# Substitutions in a minibinder against holo-[acyl-carrier-protein] synthase

The target is holo-[acyl-carrier-protein] synthase from Sphingobacteriaceae.

Target sequence: MMKNDILNIPDGLIIQGHTHVGNDLVFIPDFQKSLTEDFKRKVYTSNELAYCERFDDSIIRYASTWAAKEAVYKALKQFDPSAISWKKIEISREKIAGKPAAIIHGQKLNYTISLSISHDGEYAWAIALLMPGI

Starting binder sequence: SDEEAIRALVRRYEEREGVEFSPSDTEYIVRTVQRVVDDLKSRGVDLSRLPARVIYRQLTNIIGMVADYLRRDQADANQ

Predicted complex (target, then binder):
């Protein structure tokens, strides 16, 4: 009993369940084994394919884009259990060094979606925050 | 503890950006960052195997994202 009480997150975090967080850590060598032409066709939008293929090290871009899609998906599934295809979760990078954004097609969510994507070594890591709309 | 480290990151962000969060904003930011850390641990991610600079950069980016969100909320309330 006491351990559970001590380990409980302060009520404020639970009461603020309107903020949904998702993250995903991708081990690039394992991901590369999955990155077939069929996977690319099923998962990525044409805009995402075009972005990833602009780079000599496109595998890193595919992995980080996948991590971002997964991060957004995980945050979304905390309150919306309905099915959604991977192409409906589009990761946008309008500028070469611009901030990434997530677009969920076919739905209007009352959430601000924020992304942070990073790559270092053999890992790509994405964090998505879905914060209540104002 | 995780909370102490997160609060230190928030203070470092404030110093770098020349801003000062209200106590309620600080608590919201800290709790949001804590949820990310907790989610990673619950999925079995061993944070000690990631480079410290990657962890620092990602958590600092979260602070900035939440701060941007909070600033837009206050701007709307003042109009």
């Amino acid at each position: 009993m006491m351990k559970n009480d001590i380990l409980n997150i302060p009520d404020g975090l639970i009461i603020q369940g309107h903020t949904h967080v998702g993250n995903d850590l991708v081990f690039i060598p394992d991901f590369q084994k999955s990155l077939t032409e069929d996977f690319k066709r099923k998962v990525y939008t044409s805009n995402e394919l075009a972005y990833c293929e602009r780079f000599d090290d496109s595998i890193i871009r595919y992995a980080s884009t996948w991590a971002a899609k997964e991060a957004v998906y995980k945050a979304l599934k905390q309150f919306d259990p309905s099915a959604i295809s991977w192409k409906k979760i589009e990761i946008s990078r309008e500028k070469i060094a611009g901030k990434p954004a997530a677009i969920i097609h076919g739905q209007k969510l009352n959430y601000t979606i924020s992304l942070s994507i990073s790559h270092d070594g053999e890992y790509a890591w994405a964090i998505a925050l879905l914060m209540p709309g104002i | 503890s995780d909370e102490e480290a997160i609060r230190a990151l928030v203070r470092r962000y404030e110093e770098r950006e020349g801003v000062e969060f209200s106590p309620s904003d600080t608590e919201y930011i800290v709790r949001t960052v804590q949820r990310v850390v907790d989610d990673l641990k619950s999925r079995g991610v061993d944070l000690s195997r990631l480079p410290a600079r990657v962890i620092y950069r990602q958590l600092t980016n979260i602070i900035g994202m939440v701060a941007d969100y909070l600033r837009r909320d206050q701007a709307d309330a003042n109009q």

Every structure and outcome here comes from computed predictions of the interface, not from measurement.

## V54L

Val54, in the binder's third helix, lies against target Asp120 and Trp125. What happens when it becomes the longer leucine?

Result: Predicted affinity increases greatly, and this mutant becomes the working design. Leu54 keeps both partners and also reaches target Ser118 and His119. The binder shifts, gaining contacts with target Ile15, Val21 and Leu25 while giving up some others. A longer nonpolar side chain probably fills this site more completely.

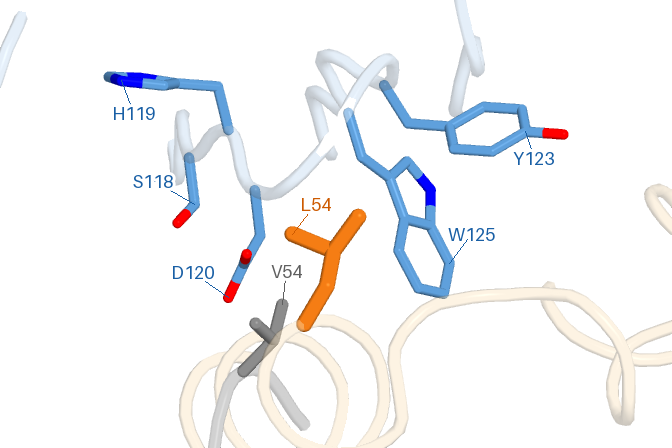
V54L is shown with the old side chain in gray, the new one in orange, and target Ser118, His119, Asp120, Tyr123 and Trp125 in blue. Only one of the repeated predictions is pictured each time, with dashes for its possible hydrogen bonds; the text follows the consensus of the predictions, so the two can differ.

## D39H

Asp39, in the binder's second helix, hydrogen-bonds to target Asn23. How does histidine fare in its place?

Result: The substitution is expected to hurt binding and is set aside. His39 keeps the hydrogen bond and touches target Val21, but the binder moves, and its Arg35 and Val45 lose target Val21 and Leu25, respectively. The rearrangement may cost more than the new contacts return.

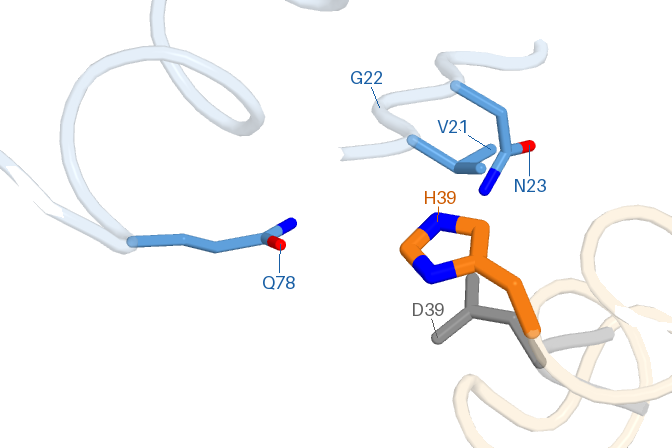
D39H is shown near target Val21, Gly22, Asn23 and Gln78, with the old binder laid onto the new pose.

## P51G+N61D

Binder Pro51, in the loop before the third helix, rests on target Asp120 and Tyr123, while Asn61, in that helix, hydrogen-bonds to target Ser116. What follows from changing them to glycine and aspartate?

Result: The modelled interaction gets weaker, so neither substitution is kept. Asp61 still bonds to target Ser116, whereas Gly51 has no lasting contact with the target. Losing the rigid proline ring is a plausible cause, although the new negative charge could also contribute.

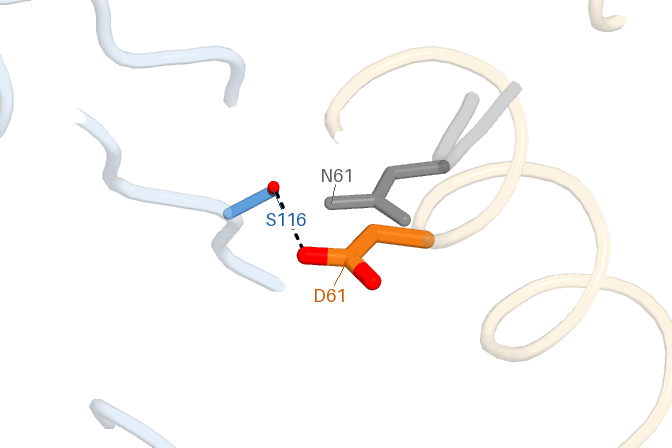
N61D is shown beside target Ser116.

## L59I

Leu59, in the binder's third helix, only grazes target Trp125. Does its isomer isoleucine make a difference?

Result: Predicted affinity is essentially unchanged, and the working design keeps leucine. Ile59 meets target Trp125 just as lightly, which suggests that the branching of this side chain matters little.

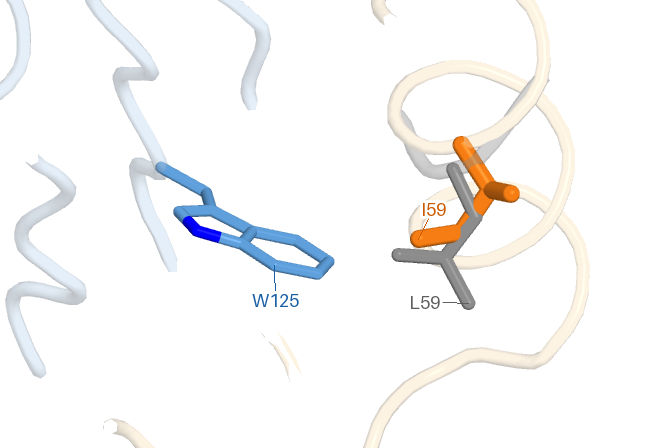
L59I is shown beside target Trp125.

## L54K

Leu54, in the binder's third helix, contacts target Ser118, His119, Asp120 and Trp125. What does a positively charged lysine do next to that aspartate?

Result: Lysine is predicted to diminish binding, so leucine stays. Lys54 touches only target Asp120, without forming a salt bridge. The pose shifts, and binder Arg57 loses its hydrogen bond to target Ser118. The site appears to prefer nonpolar coverage to a complementary charge.

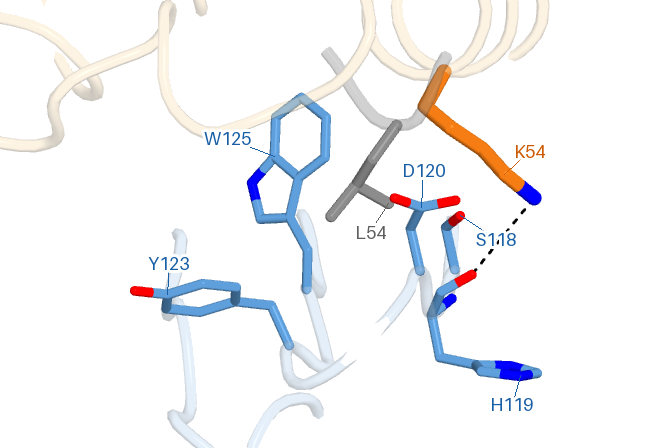
L54K is shown with target Ser118, His119, Asp120, Tyr123 and Trp125.

## I55V+D76A

In the binder's third helix, Ile55 brushes target Trp125, and Asp76, near the end of the chain, has no consistent target partner. How does a mutant with the smaller valine and alanine compare?

Result: The pair is expected to help binding, and both substitutions enter the working design. Val55 settles against target Trp125, and Ala76 lightly meets target Ile134. A closer fit at the tryptophan or the removal of a charge near the isoleucine could be responsible, but the two cannot be separated here.

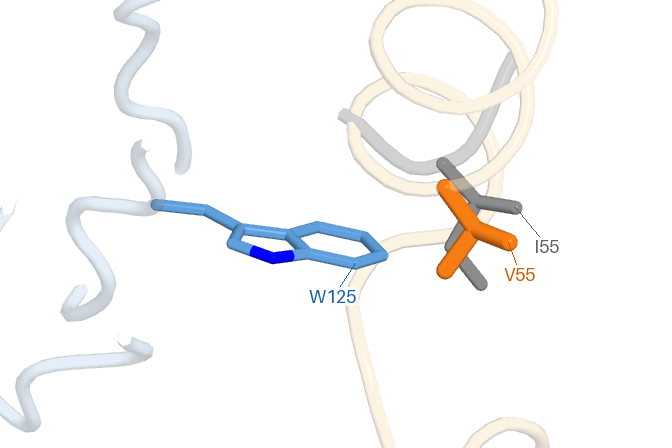
I55V is shown beside target Trp125.

## D39Y

Binder Asp39 still hydrogen-bonds to target Asn23 from the second helix. What is the effect of a tyrosine here?

Result: The modelled interaction is about as strong as before, and aspartate is retained. Tyr39 lies against target Asn23 and Lys74 and hydrogen-bonds to the lysine, while binder Arg43 loses a salt bridge to target Asp24. Gains and losses may cancel. Since this larger ring is tolerated, size alone is unlikely to explain the histidine result.

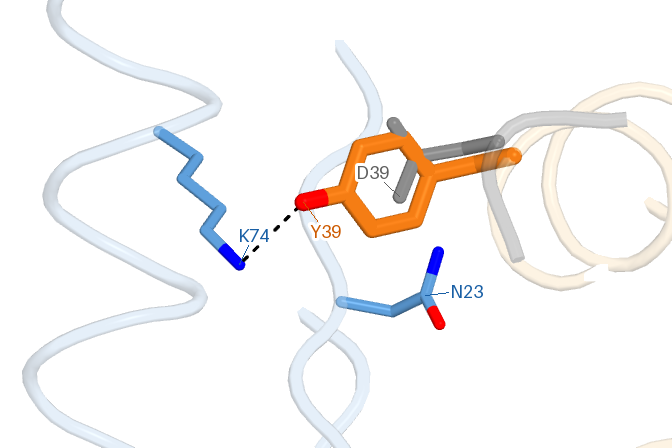
D39Y is shown with target Asn23 and Lys74.

## L59E

In the working design, Leu59 of the third helix now rests against target Trp125. What if it becomes a negatively charged glutamate?

Result: Predicted affinity holds roughly steady, and the substitution is not carried forward. Glu59 makes no persistent target contact, but binder Thr32 reaches target Leu129 and binder Arg43 hydrogen-bonds to the backbone of target Asn23. As with isoleucine, the outcome suggests that position 59 contributes little.

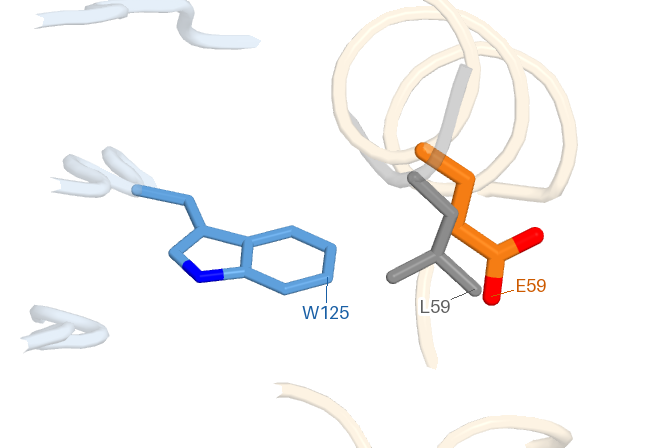
L59E is shown beside target Trp125.

## L54R

From the third helix, binder Leu54 spans target Ser118, His119, Asp120 and Trp125. How does arginine, with its long reach and broad charged tip, perform here?

Result: The modelled interaction gets much weaker, and the working design keeps Leu54. Arg54 forms a salt bridge with target Asp120 but loses the leucine's other partners, and binder Leu50 and Pro51 both lose target Tyr123. The charge pair apparently cannot replace this packing.

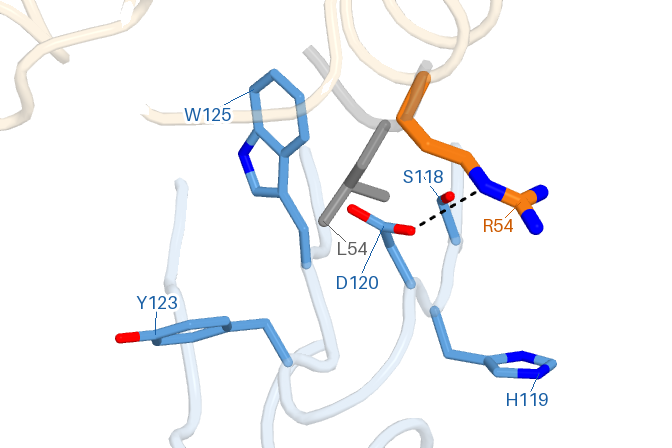
L54R is shown with target Ser118, His119, Asp120, Tyr123 and Trp125.

## P51L

Pro51, in the binder's loop, sits against target Asp120 and Tyr123. What comes of exchanging it for leucine, which is also nonpolar?

Result: Predicted affinity decreases sharply, so proline remains. Leu51 touches target Asp120 but not Tyr123, and binder Val55 loses its contact with target Trp125. Proline's constrained backbone may shape the loop to fit these aromatic residues, a reading that also suits the earlier mutant containing glycine.

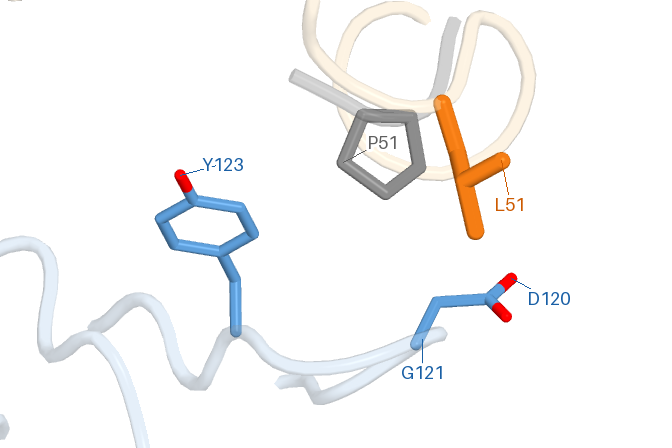
P51L is shown with target Asp120, Gly121 and Tyr123.

## I62L

Ile62, midway along the binder's third helix, contacts Ile127 on a target strand. Does it matter if leucine moves the branch one carbon outward?

Result: The substitution is predicted to boost binding greatly and joins the working design. Leu62 touches target Val21 as well as Ile127. Binder Val66 gains target Leu129, and binder Tyr28 gains a hydrogen bond to the backbone of target Thr19, although binder Gln58 loses target Ile127. Leucine's shape probably seats the helix better on this hydrophobic surface.

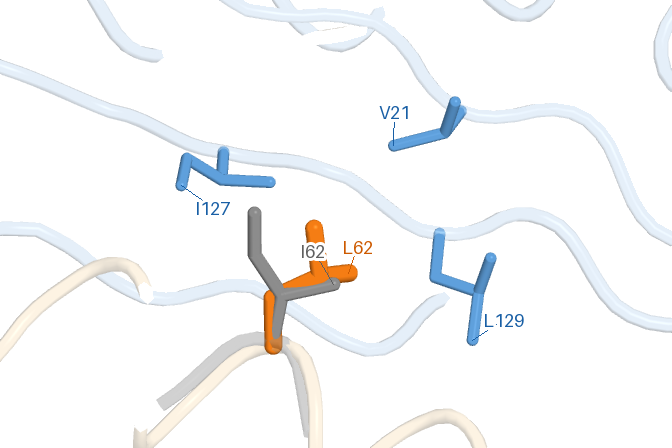
I62L is shown with target Val21, Ile127 and Leu129.

## L50I

Leu50, in the binder's loop, lies against target Leu25 and Tyr123. What does the opposite exchange, leucine to isoleucine, do here?

Result: It is expected neither to help nor to hurt appreciably, and Leu50 stays. Ile50 keeps target Leu25 but loses Tyr123, so contact with the tyrosine seems dispensable from this position.

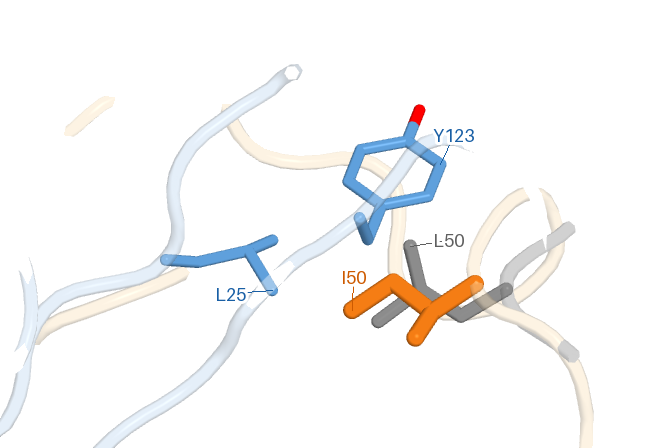
L50I is shown with target Leu25 and Tyr123.

## L40F+M65H

Binder Leu40, in the second helix, touches target Trp125, and binder Met65, in the third, lies across target Ser114, Leu115, Ile127 and Leu129. How do the rings of phenylalanine and histidine fare in their places?

Result: Together they are predicted to diminish binding, and both are dropped. Phe40 adds target Asn23 and Leu25, but His65 meets only target Ser114 and Ser116. Binder Thr32 and Val36 also lose target Val21, and binder Val45 loses target Leu25. Either the loss of methionine's hydrophobic contacts or crowding by phenylalanine could be to blame.

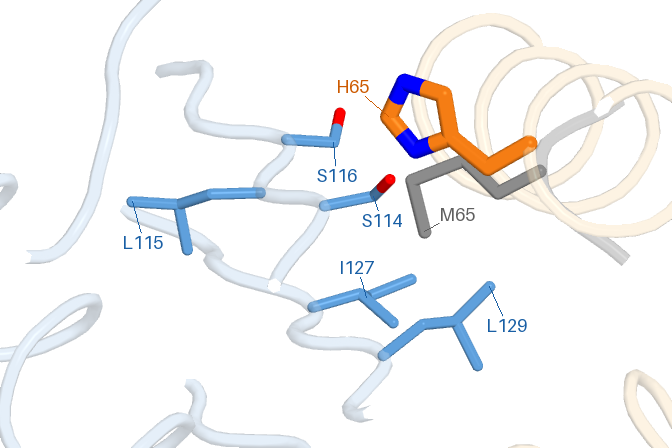
M65H is shown with target Ser114, Leu115, Ser116, Ile127 and Leu129.

## Q58H

Gln58, in the binder's third helix, touches target Ser118 and hydrogen-bonds to the side chain of target Ser116 and the backbone of target Ser116 and Trp125. What changes with histidine, which can also donate and accept hydrogen bonds?

Result: Predicted affinity decreases, and glutamine is kept. His58 trades the backbone bond at target Ser116 for one at Ser118 and adds contacts with target Ile117 and Ile127, while binder Leu59 loses target Trp125. These contacts do not clearly explain the decline, though the flexible amide may allow better bonding geometry.

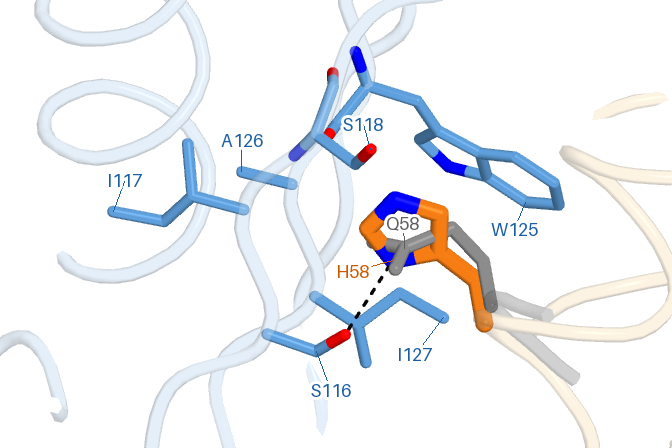
Q58H is shown with target Ser116, Ile117, Ser118, Trp125 and Ile127.

## Y28Q

Tyr28, in the binder's second helix, rests on Gln16 and Gly17 of a target loop and hydrogen-bonds to target Thr19. What happens when glutamine replaces it?

Result: The modelled interaction hardly changes in strength, and the working design keeps tyrosine. Gln28 retains only a faint contact with target Thr19. The tyrosine's contacts may be worth little because water can satisfy this polar loop about as well.

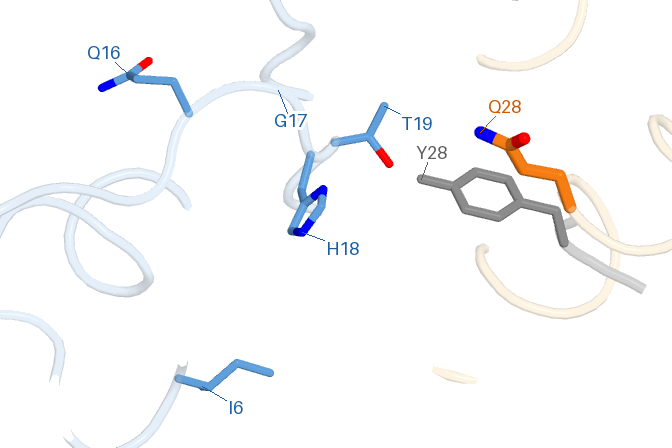
Y28Q is shown with target Ile6, Gln16, Gly17, His18 and Thr19.

## R35S

Arg35, in the binder's second helix, only skims target Val21. How does a small, uncharged serine compare?

Result: Predicted affinity stays about level, and the substitution is not adopted. Ser35 has a similarly marginal contact with target Val21, suggesting that neither length nor charge matters much here.

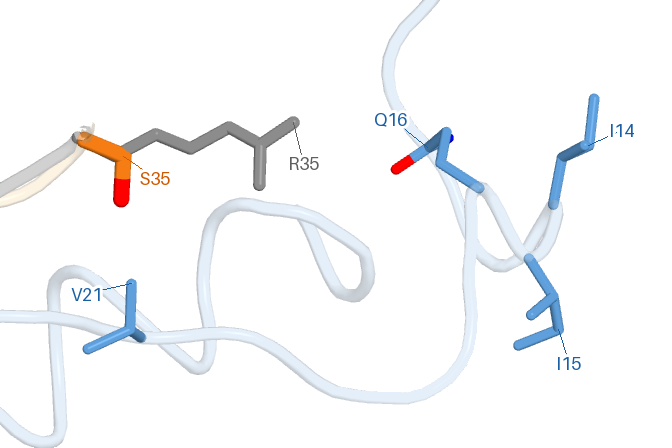
R35S is shown with target Ile14, Ile15, Gln16 and Val21.

## V54L+I55V+I62L+D76A

The best design overall carries these four substitutions. It is predicted to bind far more strongly than the starting binder, and its interface is modelled with confidence.

Final binder sequence: SDEEAIRALVRRYEEREGVEFSPSDTEYIVRTVQRVVDDLKSRGVDLSRLPARLVYRQLTNLIGMVADYLRRDQAAANQ

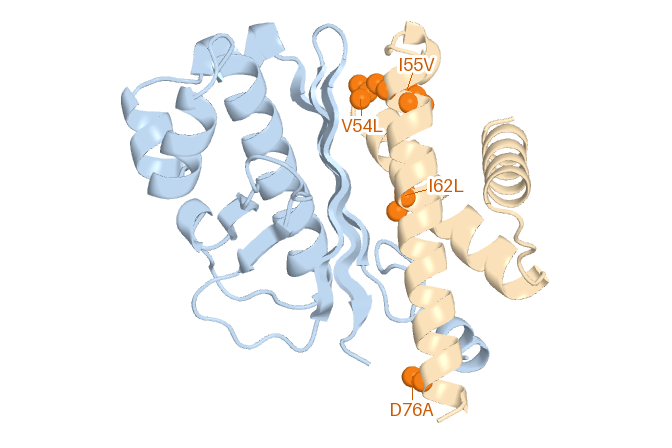
The final complex is shown with the target in pale blue, the binder in pale orange, and the side chains that differ from the start as orange spheres.

## What this target wants from a binder

The predictions favor well-fitted nonpolar side chains along the binder's third helix. Leucine is preferred at position 54, against target Ser118, His119, Asp120 and Trp125, and at position 62, against target Val21 and Ile127. They also favor proline at binder position 51, beside target Tyr123, and glutamine at 58, bonding to the backbone of the target's strands. Binder Val55 and Ala76 are supported only as a pair, as is keeping Leu40 and Met65.

The models argue against a positive charge at binder position 54, even one that pairs with target Asp120, against replacing Pro51, and against histidine at 39 or 58. Binder positions 28, 35, 50 and 59 tolerate the substitutions tried, and position 39 accepts tyrosine. Extra contacts alone do not ensure higher predicted affinity: the largest gains come from small changes in hydrophobic shape.